Interface substitutions in a nanobody designed against a Microbacterium DUF6980 protein

The target is a DUF6980 family protein, or possibly one domain of it, from an unclassified Microbacterium. Its site comprises a strand with its adjoining loop, an acidic helix bearing an exposed tryptophan, and a further loop. The binder is a 114-residue nanobody, numbered sequentially rather than by an antibody scheme. All structures and outcomes here are computational predictions, not laboratory measurements.

Target sequence: MDENDVMVPGTDATDPHSCPMMSTMVADPRFAVRYTPRDRSYAIEERGDHAPGDLRVVQRIDFCPWCGERLPTDLSEQWWDAVDRVTGGAYELGDPLTSLPEQYRTDAWWRGRFDDEGNPVLGPEP

Starting binder sequence: DVQLQESGGGLVQAGGSLRLSCAASGSSFGNLDAGWWRQAPGKEREFVARITYHGRTKLADSVKGRFTISIDSAENTLALQMNRLKPEDTAVYYCFAQDYDGYWGQGTQVTVSS

Predicted structure:
């Protein structure tokens, strides 16, 4: 395996905020800073051990604690709009996320489609 | 173990009001999507209301104008205010909250007498 296969630390296509410290912290499971790709949100998780399926309490943050810049706006409202559209309104809170196409459980549905303010960057073609 | 625990159920006459609350045992709610479902005897579980962590709400048509869903950030609880109750609202009401996986409460009985 040569050196050209090594990813450069701090360059992260999954975390949209280009602060190397943020990228390091969300990638390290010892720290309670969380990035959720599905809705592009950043949060602080409650400390402690959690069994699978336990409710995790989180507090959303809007600013990077290390560089002080505003983080990209979360896309949870856009996610609900997209899911309602794709399912014809059939998906309800409490339905399994696995009943949705996989792209709506990851960043695939939004990556490259919204700016940092949550506005679409690709308009409908005529 | 974290559990969602409903409270506030009971027996009430038609036209009355009840307020349901939901709390996490041993932990507190954060900014999660959360909601209420209900199940009447002999019926499938049905959606009642949800609130996103941004505060965007949806209510089932059968309860619009009568029920209100809210989150109390200071108390970290989910609430369902139920007004002008009808016998058809009789059911076990379940709290639900979702981050990555979903979590159901144990349910609280609401009985509306005519």
């Amino acid at each position: 395996m040569d050196e050209n296969d090594v990813m450069v630390p701090g360059t992260d296509a999954t975390d949209p905020h280009s602060c190397p410290m943020m990228s390091t912290m969300v990638a390290d499971p010892r720290f309670a800073v969380r990035y959720t790709p599905r809705d592009r949100s950043y949060a602080i998780e409650e400390r402690g051990d959690h069994a699978p399926g336990d409710l995790r309490v989180v507090q959303r943050i809007d600013f990077c604690p290390w560089c002080g810049e505003r983080l990209p706006t979360d896309l949870s409202e856009q996610w609900w709009d997209a899911v309602d559209r794709v399912t014809g309104g059939a998906y309800e809170l409490g339905d399994p996320l696995t009943s949705l196409p996989e792209q709506y459980r990851t960043d695939a549905w939004w990556r490259g489609r919204f700016d940092d303010e949550g506005n679409p960057v690709l308009g409908p073609e005529p | 173990d974290v559990q969602l625990q409903e409270s506030g159920g009971g027996l009430v006459q038609a036209g009355g009001s009840l307020r349901l609350s939901c709390a996490a045992s041993g932990s507190s709610f954060g900014n999660l999507d959360a909601g209420w479902w209900r199940q009447a005897p002999g019926k499938e579980r049905e959606f009642v209301a949800r609130i996103t962590y941004h505060g965007r709400t949806k209510l089932a048509d059968s309860v619009k104008g009568r029920f209100t869903i809210s989150i109390d950030s200071a108390e970290n609880t989910l609430a369902l205010q139920m007004n002008r109750l009808k016998p058809e609202d009789t059911a076990v009401y379940y709290c639900f909250a979702q981050d990555y996986d979903g979590y159901w409460g144990q349910g609280t009985q609401v009985t509306v007498s005519s």

Each variant is built on, and compared with, the best design so far, termed the incumbent. Substitutions always refer to the binder.

The binder is changed by Asp33→Phe, and the predicted result is impaired binding. In the incumbent, this CDR1 aspartate hydrogen-bonds to target Trp80 and rests against target Leu93. The variant cannot be docked reliably, plausibly because the phenyl ring adds bulk and removes the hydrogen-bond acceptor.

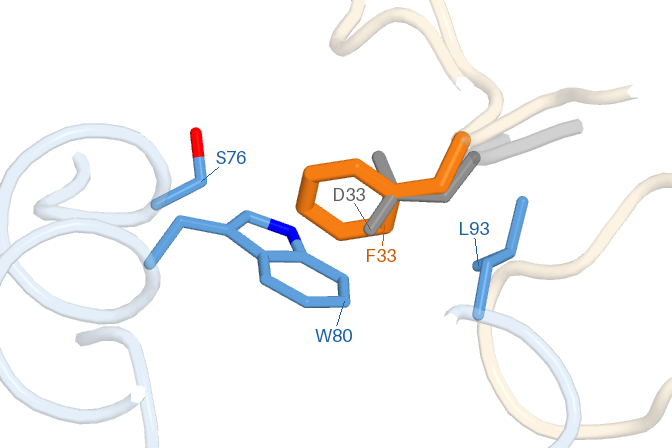
Asp33→Phe beside target Ser76, Trp80 and Leu93, with the old side chain in gray, the new one in orange and target residues in blue. Throughout, dashed lines are the polar contacts of just the one model drawn; the text goes by what most predictions agree on, which may be fewer bonds.

The binder with Phe29→Tyr + Arg56→Leu + Lys58→His + Phe96→Trp is a weaker predicted hit than the incumbent. No dependable complex emerges. In CDR2, Arg56 had paired with target Glu77 and Asp81, and Lys58 with target Glu92. Losing these salt bridges is a reasonable explanation, but the enlarged ring at CDR3 position 96, against target Leu93 and Gly94, could also matter. Phe29 in CDR1 had no consistent contact.

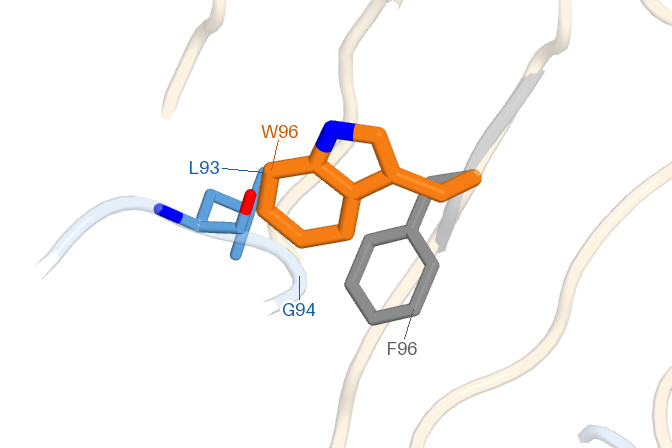
Phe96→Trp near target Leu93 and Gly94, with the variant overlaid on the earlier design's pose.

The Phe96→Tyr variant is expected to bind about as well as the incumbent. Either ring lies against target Leu93 and Gly94, and the added hydroxyl finds no partner. The starting design is retained.

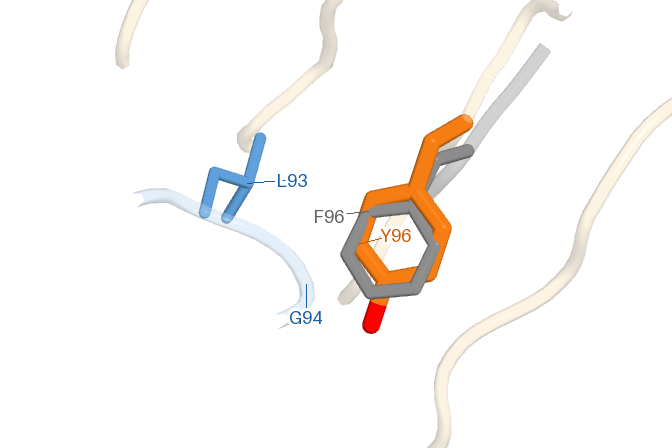
Phe96→Tyr with target Leu93 and Gly94.

Given Tyr103→Ile, the binder is expected to bind better. The CDR3 tyrosine covered target Gly53, Asp54 and Leu55, whereas isoleucine reaches only Leu55. Elsewhere, the backbone of binder Asn31 gains a hydrogen bond to target Arg60, and binder Asp99 and Asp101 form salt bridges with target Arg60 and Arg56, respectively. The benefit may therefore come from the loops resettling. This variant becomes the incumbent.

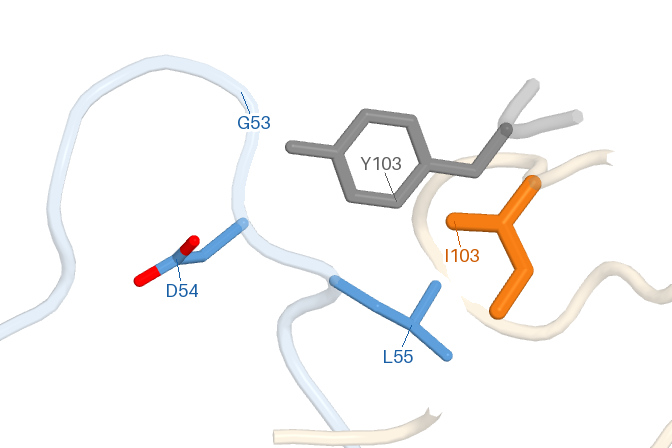
Tyr103→Ile with target Gly53, Asp54 and Leu55.

The effect of Ser27→Ala + Tyr53→His + His54→Trp + Tyr100→His is predicted to be weaker binding. The binding mode becomes uncertain. In CDR2, Tyr53 had hydrogen-bonded to target Arg60, Asp74 and Ser76, and His54 to the latter two. Ser27 in CDR1 had touched target Val57, and Tyr100 in CDR3 target Arg34 and Arg56. Disruption of the CDR2 polar network is plausible, although no substitution is tested alone.

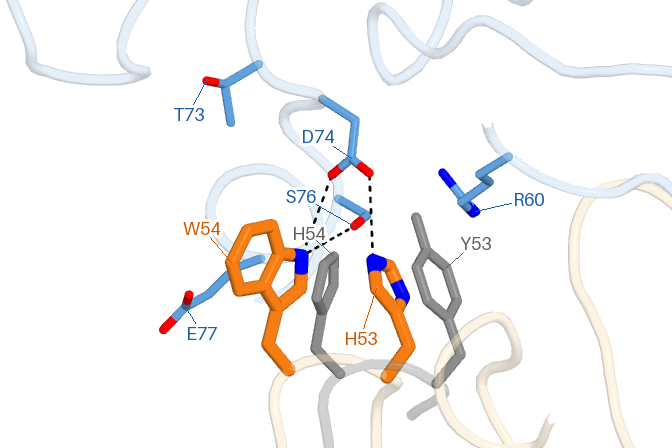
His54→Trp and Tyr53→His among target Arg60, Asp74, Ser76 and Glu77.

Changing the binder by Thr52→Trp + Gln98→Tyr produces a large impairment in predicted binding. Thr52 in CDR2 had sat against target Trp80, and Gln98 in CDR3 against target Leu93. Both replacements put large rings where smaller residues already meet the target, so crowding at either could explain why no reliable pose is found.

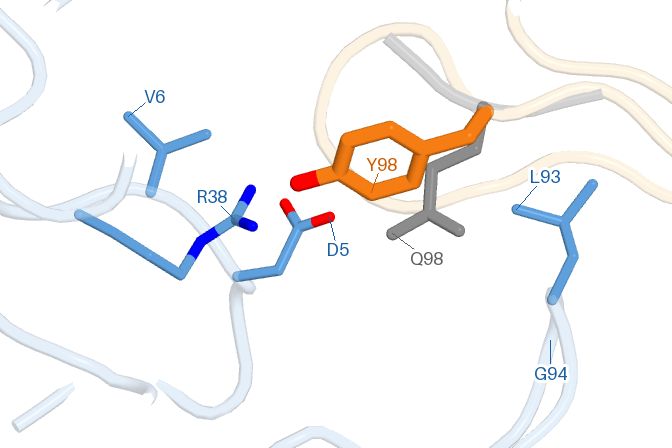
Gln98→Tyr near target Leu93 and Gly94, with the variant overlaid on the earlier design's pose.

With Asp33→Ser + Gly35→Arg, the binder is a far weaker predicted hit than the incumbent. Both CDR1 positions face target Leu93, which Asp33 contacts and Gly35 only grazes. The model cannot place the variant with confidence. A long, charged arginine may not fit where glycine sat, but the loss of the carboxylate at position 33 may contribute as well.

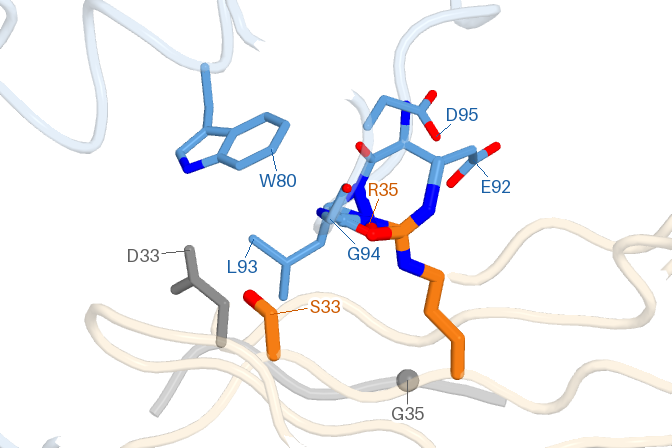
Asp33→Ser and Gly35→Arg near target Trp80, Glu92, Leu93 and Gly94.

Phe96→Tyr, now in the Ile103 background, leaves computed binding essentially unchanged. The ring again meets target Leu93 and Gly94. The salt bridge from binder Asp101 to target Arg56 disappears at no evident cost, and the incumbent stands.

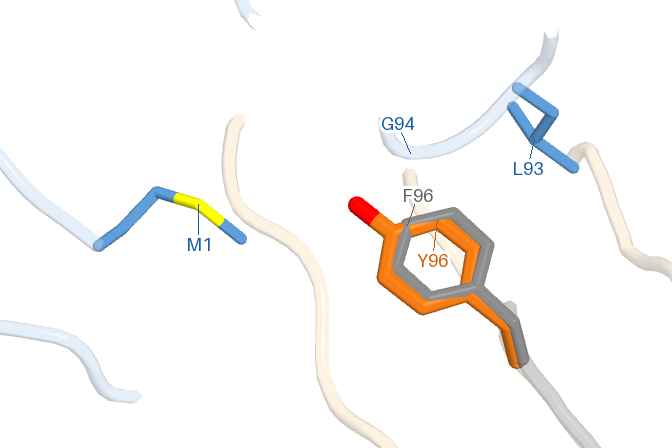
Phe96→Tyr with target Met1, Leu93 and Gly94.

If the binder carries Asp99→Asn, it is predicted to bind better. This CDR3 residue keeps its contact with target Val58 and its hydrogen bond to that residue's backbone, gives up the salt bridge with target Arg60, and adds contact with target Val57. Binder Asn31 also loses a hydrogen bond to target Gln59. A neutral amide is probably easier to bury against two valines than a carboxylate. Asn99 is carried forward.

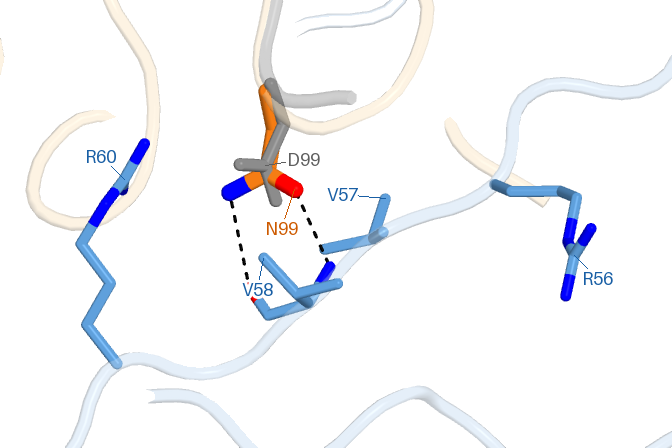
Asp99→Asn alongside target Arg56, Val57, Val58 and Arg60.

The expected effect of Ser27→Thr is neither stronger nor weaker binding. Serine only brushes target Val57, and threonine brushes Val57 and Gln59. One extra methyl group seems too little to make a substantial contact, and Ser27 stays.

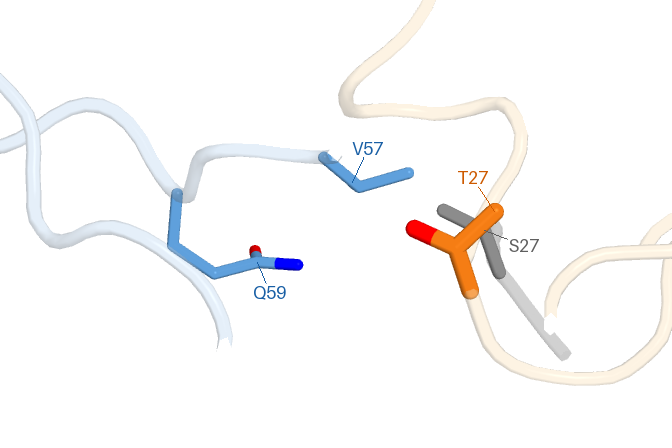
Ser27→Thr near target Val57 and Gln59.

The substitution Arg50→Ile impairs modelled binding. This CDR2 arginine lies across target Trp80 and Leu93 while forming salt bridges with target Asp84 and Glu92. Isoleucine keeps only the Leu93 contact, suggesting that the position needs both reach and positive charge.

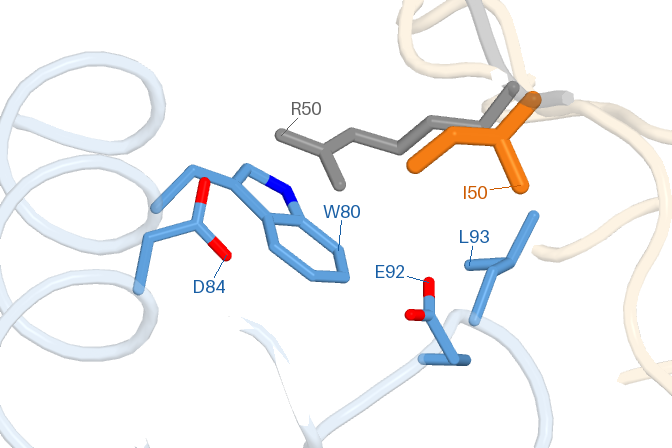
Arg50→Ile with target Trp80, Asp84, Glu92 and Leu93.

The binder with Lys58→Arg + Asp101→Tyr is a weaker predicted hit than the incumbent. Arg58 preserves the salt bridges to target Asp84 and Glu92, but exchanges a hydrogen bond to the backbone of target Gly89 for simple contact. In CDR3, Tyr101 leans on target Arg56, losing the aspartate's contact with target Leu55 and its hydrogen bonds to the Arg56 backbone. New contacts from binder Asp1, Val2 and Asn31 apparently do not compensate, and either substitution could be responsible.

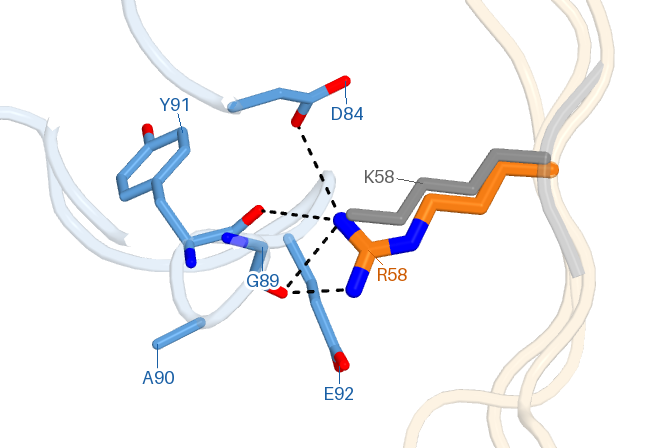
Lys58→Arg with target Asp84, Gly89 and Glu92.

The Arg50→Leu + Tyr53→Ile + His54→Ala + Gly102→Leu variant is expected to bind far less avidly than the incumbent. It has no well-defined pose. The three CDR2 substitutions remove the groups that bonded to target Arg60, Asp74, Ser76, Asp84 and Glu92, while CDR3 gains bulk where Gly102 skimmed target Leu55. The result is consistent with a need for polar CDR2 side chains, without identifying which loss matters most.

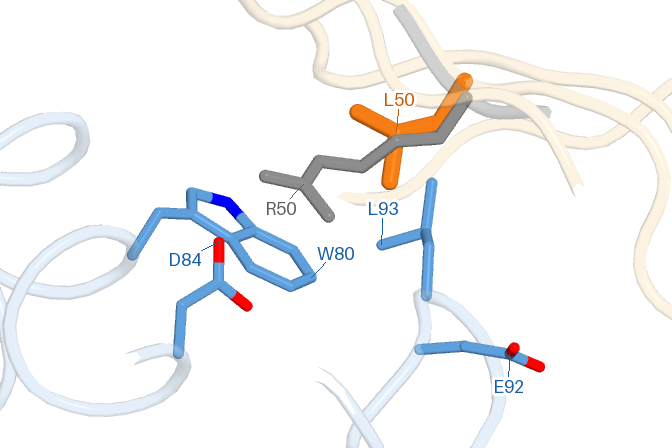
Arg50→Leu with target Trp80, Asp84, Glu92 and Leu93.

Given Leu32→Phe + Ile103→Tyr, the binder is predicted to bind better. Neither residue at CDR1 position 32 contacts the target consistently. The restored Tyr103 now spans target Leu55 and Val57 and hydrogen-bonds to the backbone of target Arg56, unlike its arrangement in the starting design. Its value may depend on the surrounding residues, and an indirect contribution from Phe32 cannot be excluded. Both substitutions are kept.

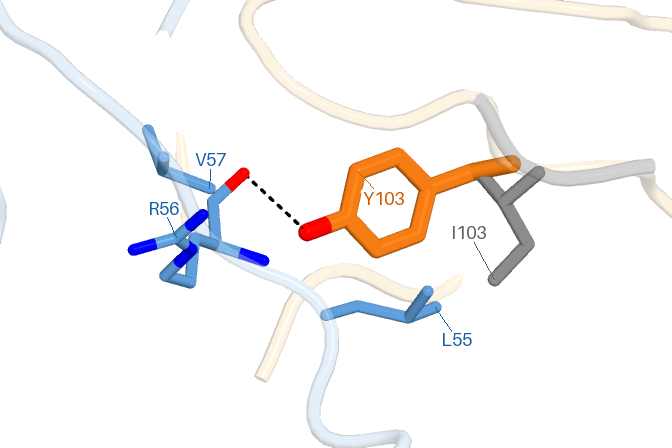
Ile103→Tyr with target Leu55, Arg56 and Val57.

The predicted effect of Asn99→Asp is much weaker binding. Asparagine contacted target Val57 and Val58 and hydrogen-bonded to the Val58 backbone, whereas aspartate makes only glancing contacts. Binder Tyr100 loses contact with target Arg56, and binder Asp101 loses target Leu55 and its main-chain bond to target Arg56, although framework Trp37 gains contact with target Gly94. Together with the earlier, opposite substitution, this suggests that the neutral amide helps hold CDR3 against the strand.

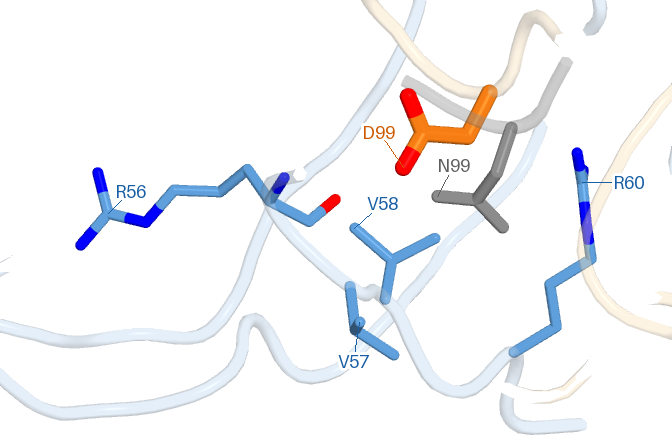
Asn99→Asp alongside target Arg56, Val57, Val58 and Arg60.

The binder is changed by Ser27→Tyr + Asp33→Glu + Phe96→Tyr + Tyr103→Phe, and predicted binding is enhanced. Where serine made only marginal contact, Tyr27 reaches target Glu46 and Val57 and hydrogen-bonds to Glu46. Glu33 retains the hydrogen bond to target Trp80 and the contact with Leu93, and now also lies against Trp80. Tyr96 keeps its predecessor's contacts, while Phe103 still covers target Leu55 and Val57 without the backbone hydrogen bond. Binder Asn31 trades a bond to target Arg60 for one to Gln59, and binder Tyr53 loses its bonds to target Asp74 and Ser76. The longer reach at positions 27 and 33 may explain the gain, but neither is isolated. All four are adopted.

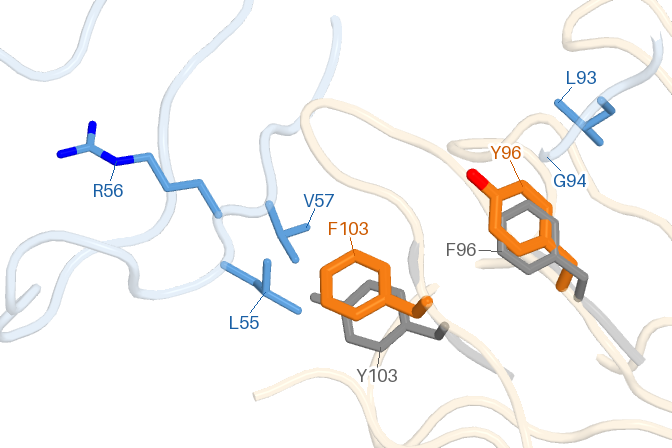
Tyr103→Phe and Phe96→Tyr with target Leu55, Arg56, Val57, Leu93 and Gly94.

This last variant is the best overall, differing from the start by Ser27→Tyr + Leu32→Phe + Asp33→Glu + Phe96→Tyr + Asp99→Asn + Tyr103→Phe. Its predicted binding is far better than that of the starting design, although its interface is modelled with only moderate confidence.

Final binder sequence: DVQLQESGGGLVQAGGSLRLSCAASGYSFGNFEAGWWRQAPGKEREFVARITYHGRTKLADSVKGRFTISIDSAENTLALQMNRLKPEDTAVYYCYAQNYDGFWGQGTQVTVSS

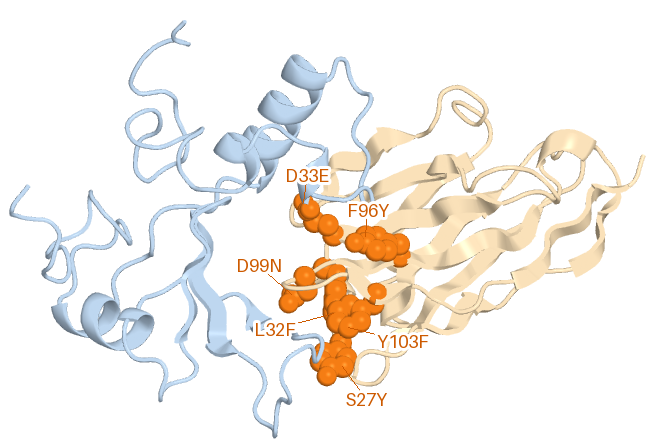
The whole final complex, with the target in pale blue, the binder in pale orange and side chains that differ from the start as orange spheres.

The predictions favor a binder that meets the target's acidic residues with long, positive side chains. Arg50 has the most direct support, bridging target Asp84 and Glu92 while covering Trp80 and Leu93. Binder Arg56 and Lys58 add salt bridges to target Glu77, Asp81 and Glu92, and Tyr53 and His54 supply hydrogen bonds to target Arg60 and Asp74. Around target Trp80 and Leu93, the favored designs have a carboxylate at position 33, Phe or Tyr at 96, and framework Trp37.

Along the target segment from Leu55 to Val58, the predictions favor neutral Asn99, backbone hydrogen bonding from Asp101, and a hydrophobic side chain at 103 whose best identity appears to depend on context. Tyr27 extends the interface to target Glu46. They disfavor Asp99, Phe33 and an aliphatic residue at 50. On the less certain evidence of combined substitutions, they also argue against stripping charged or polar groups from CDR2 and against adding bulk at positions 35, 52 and 98.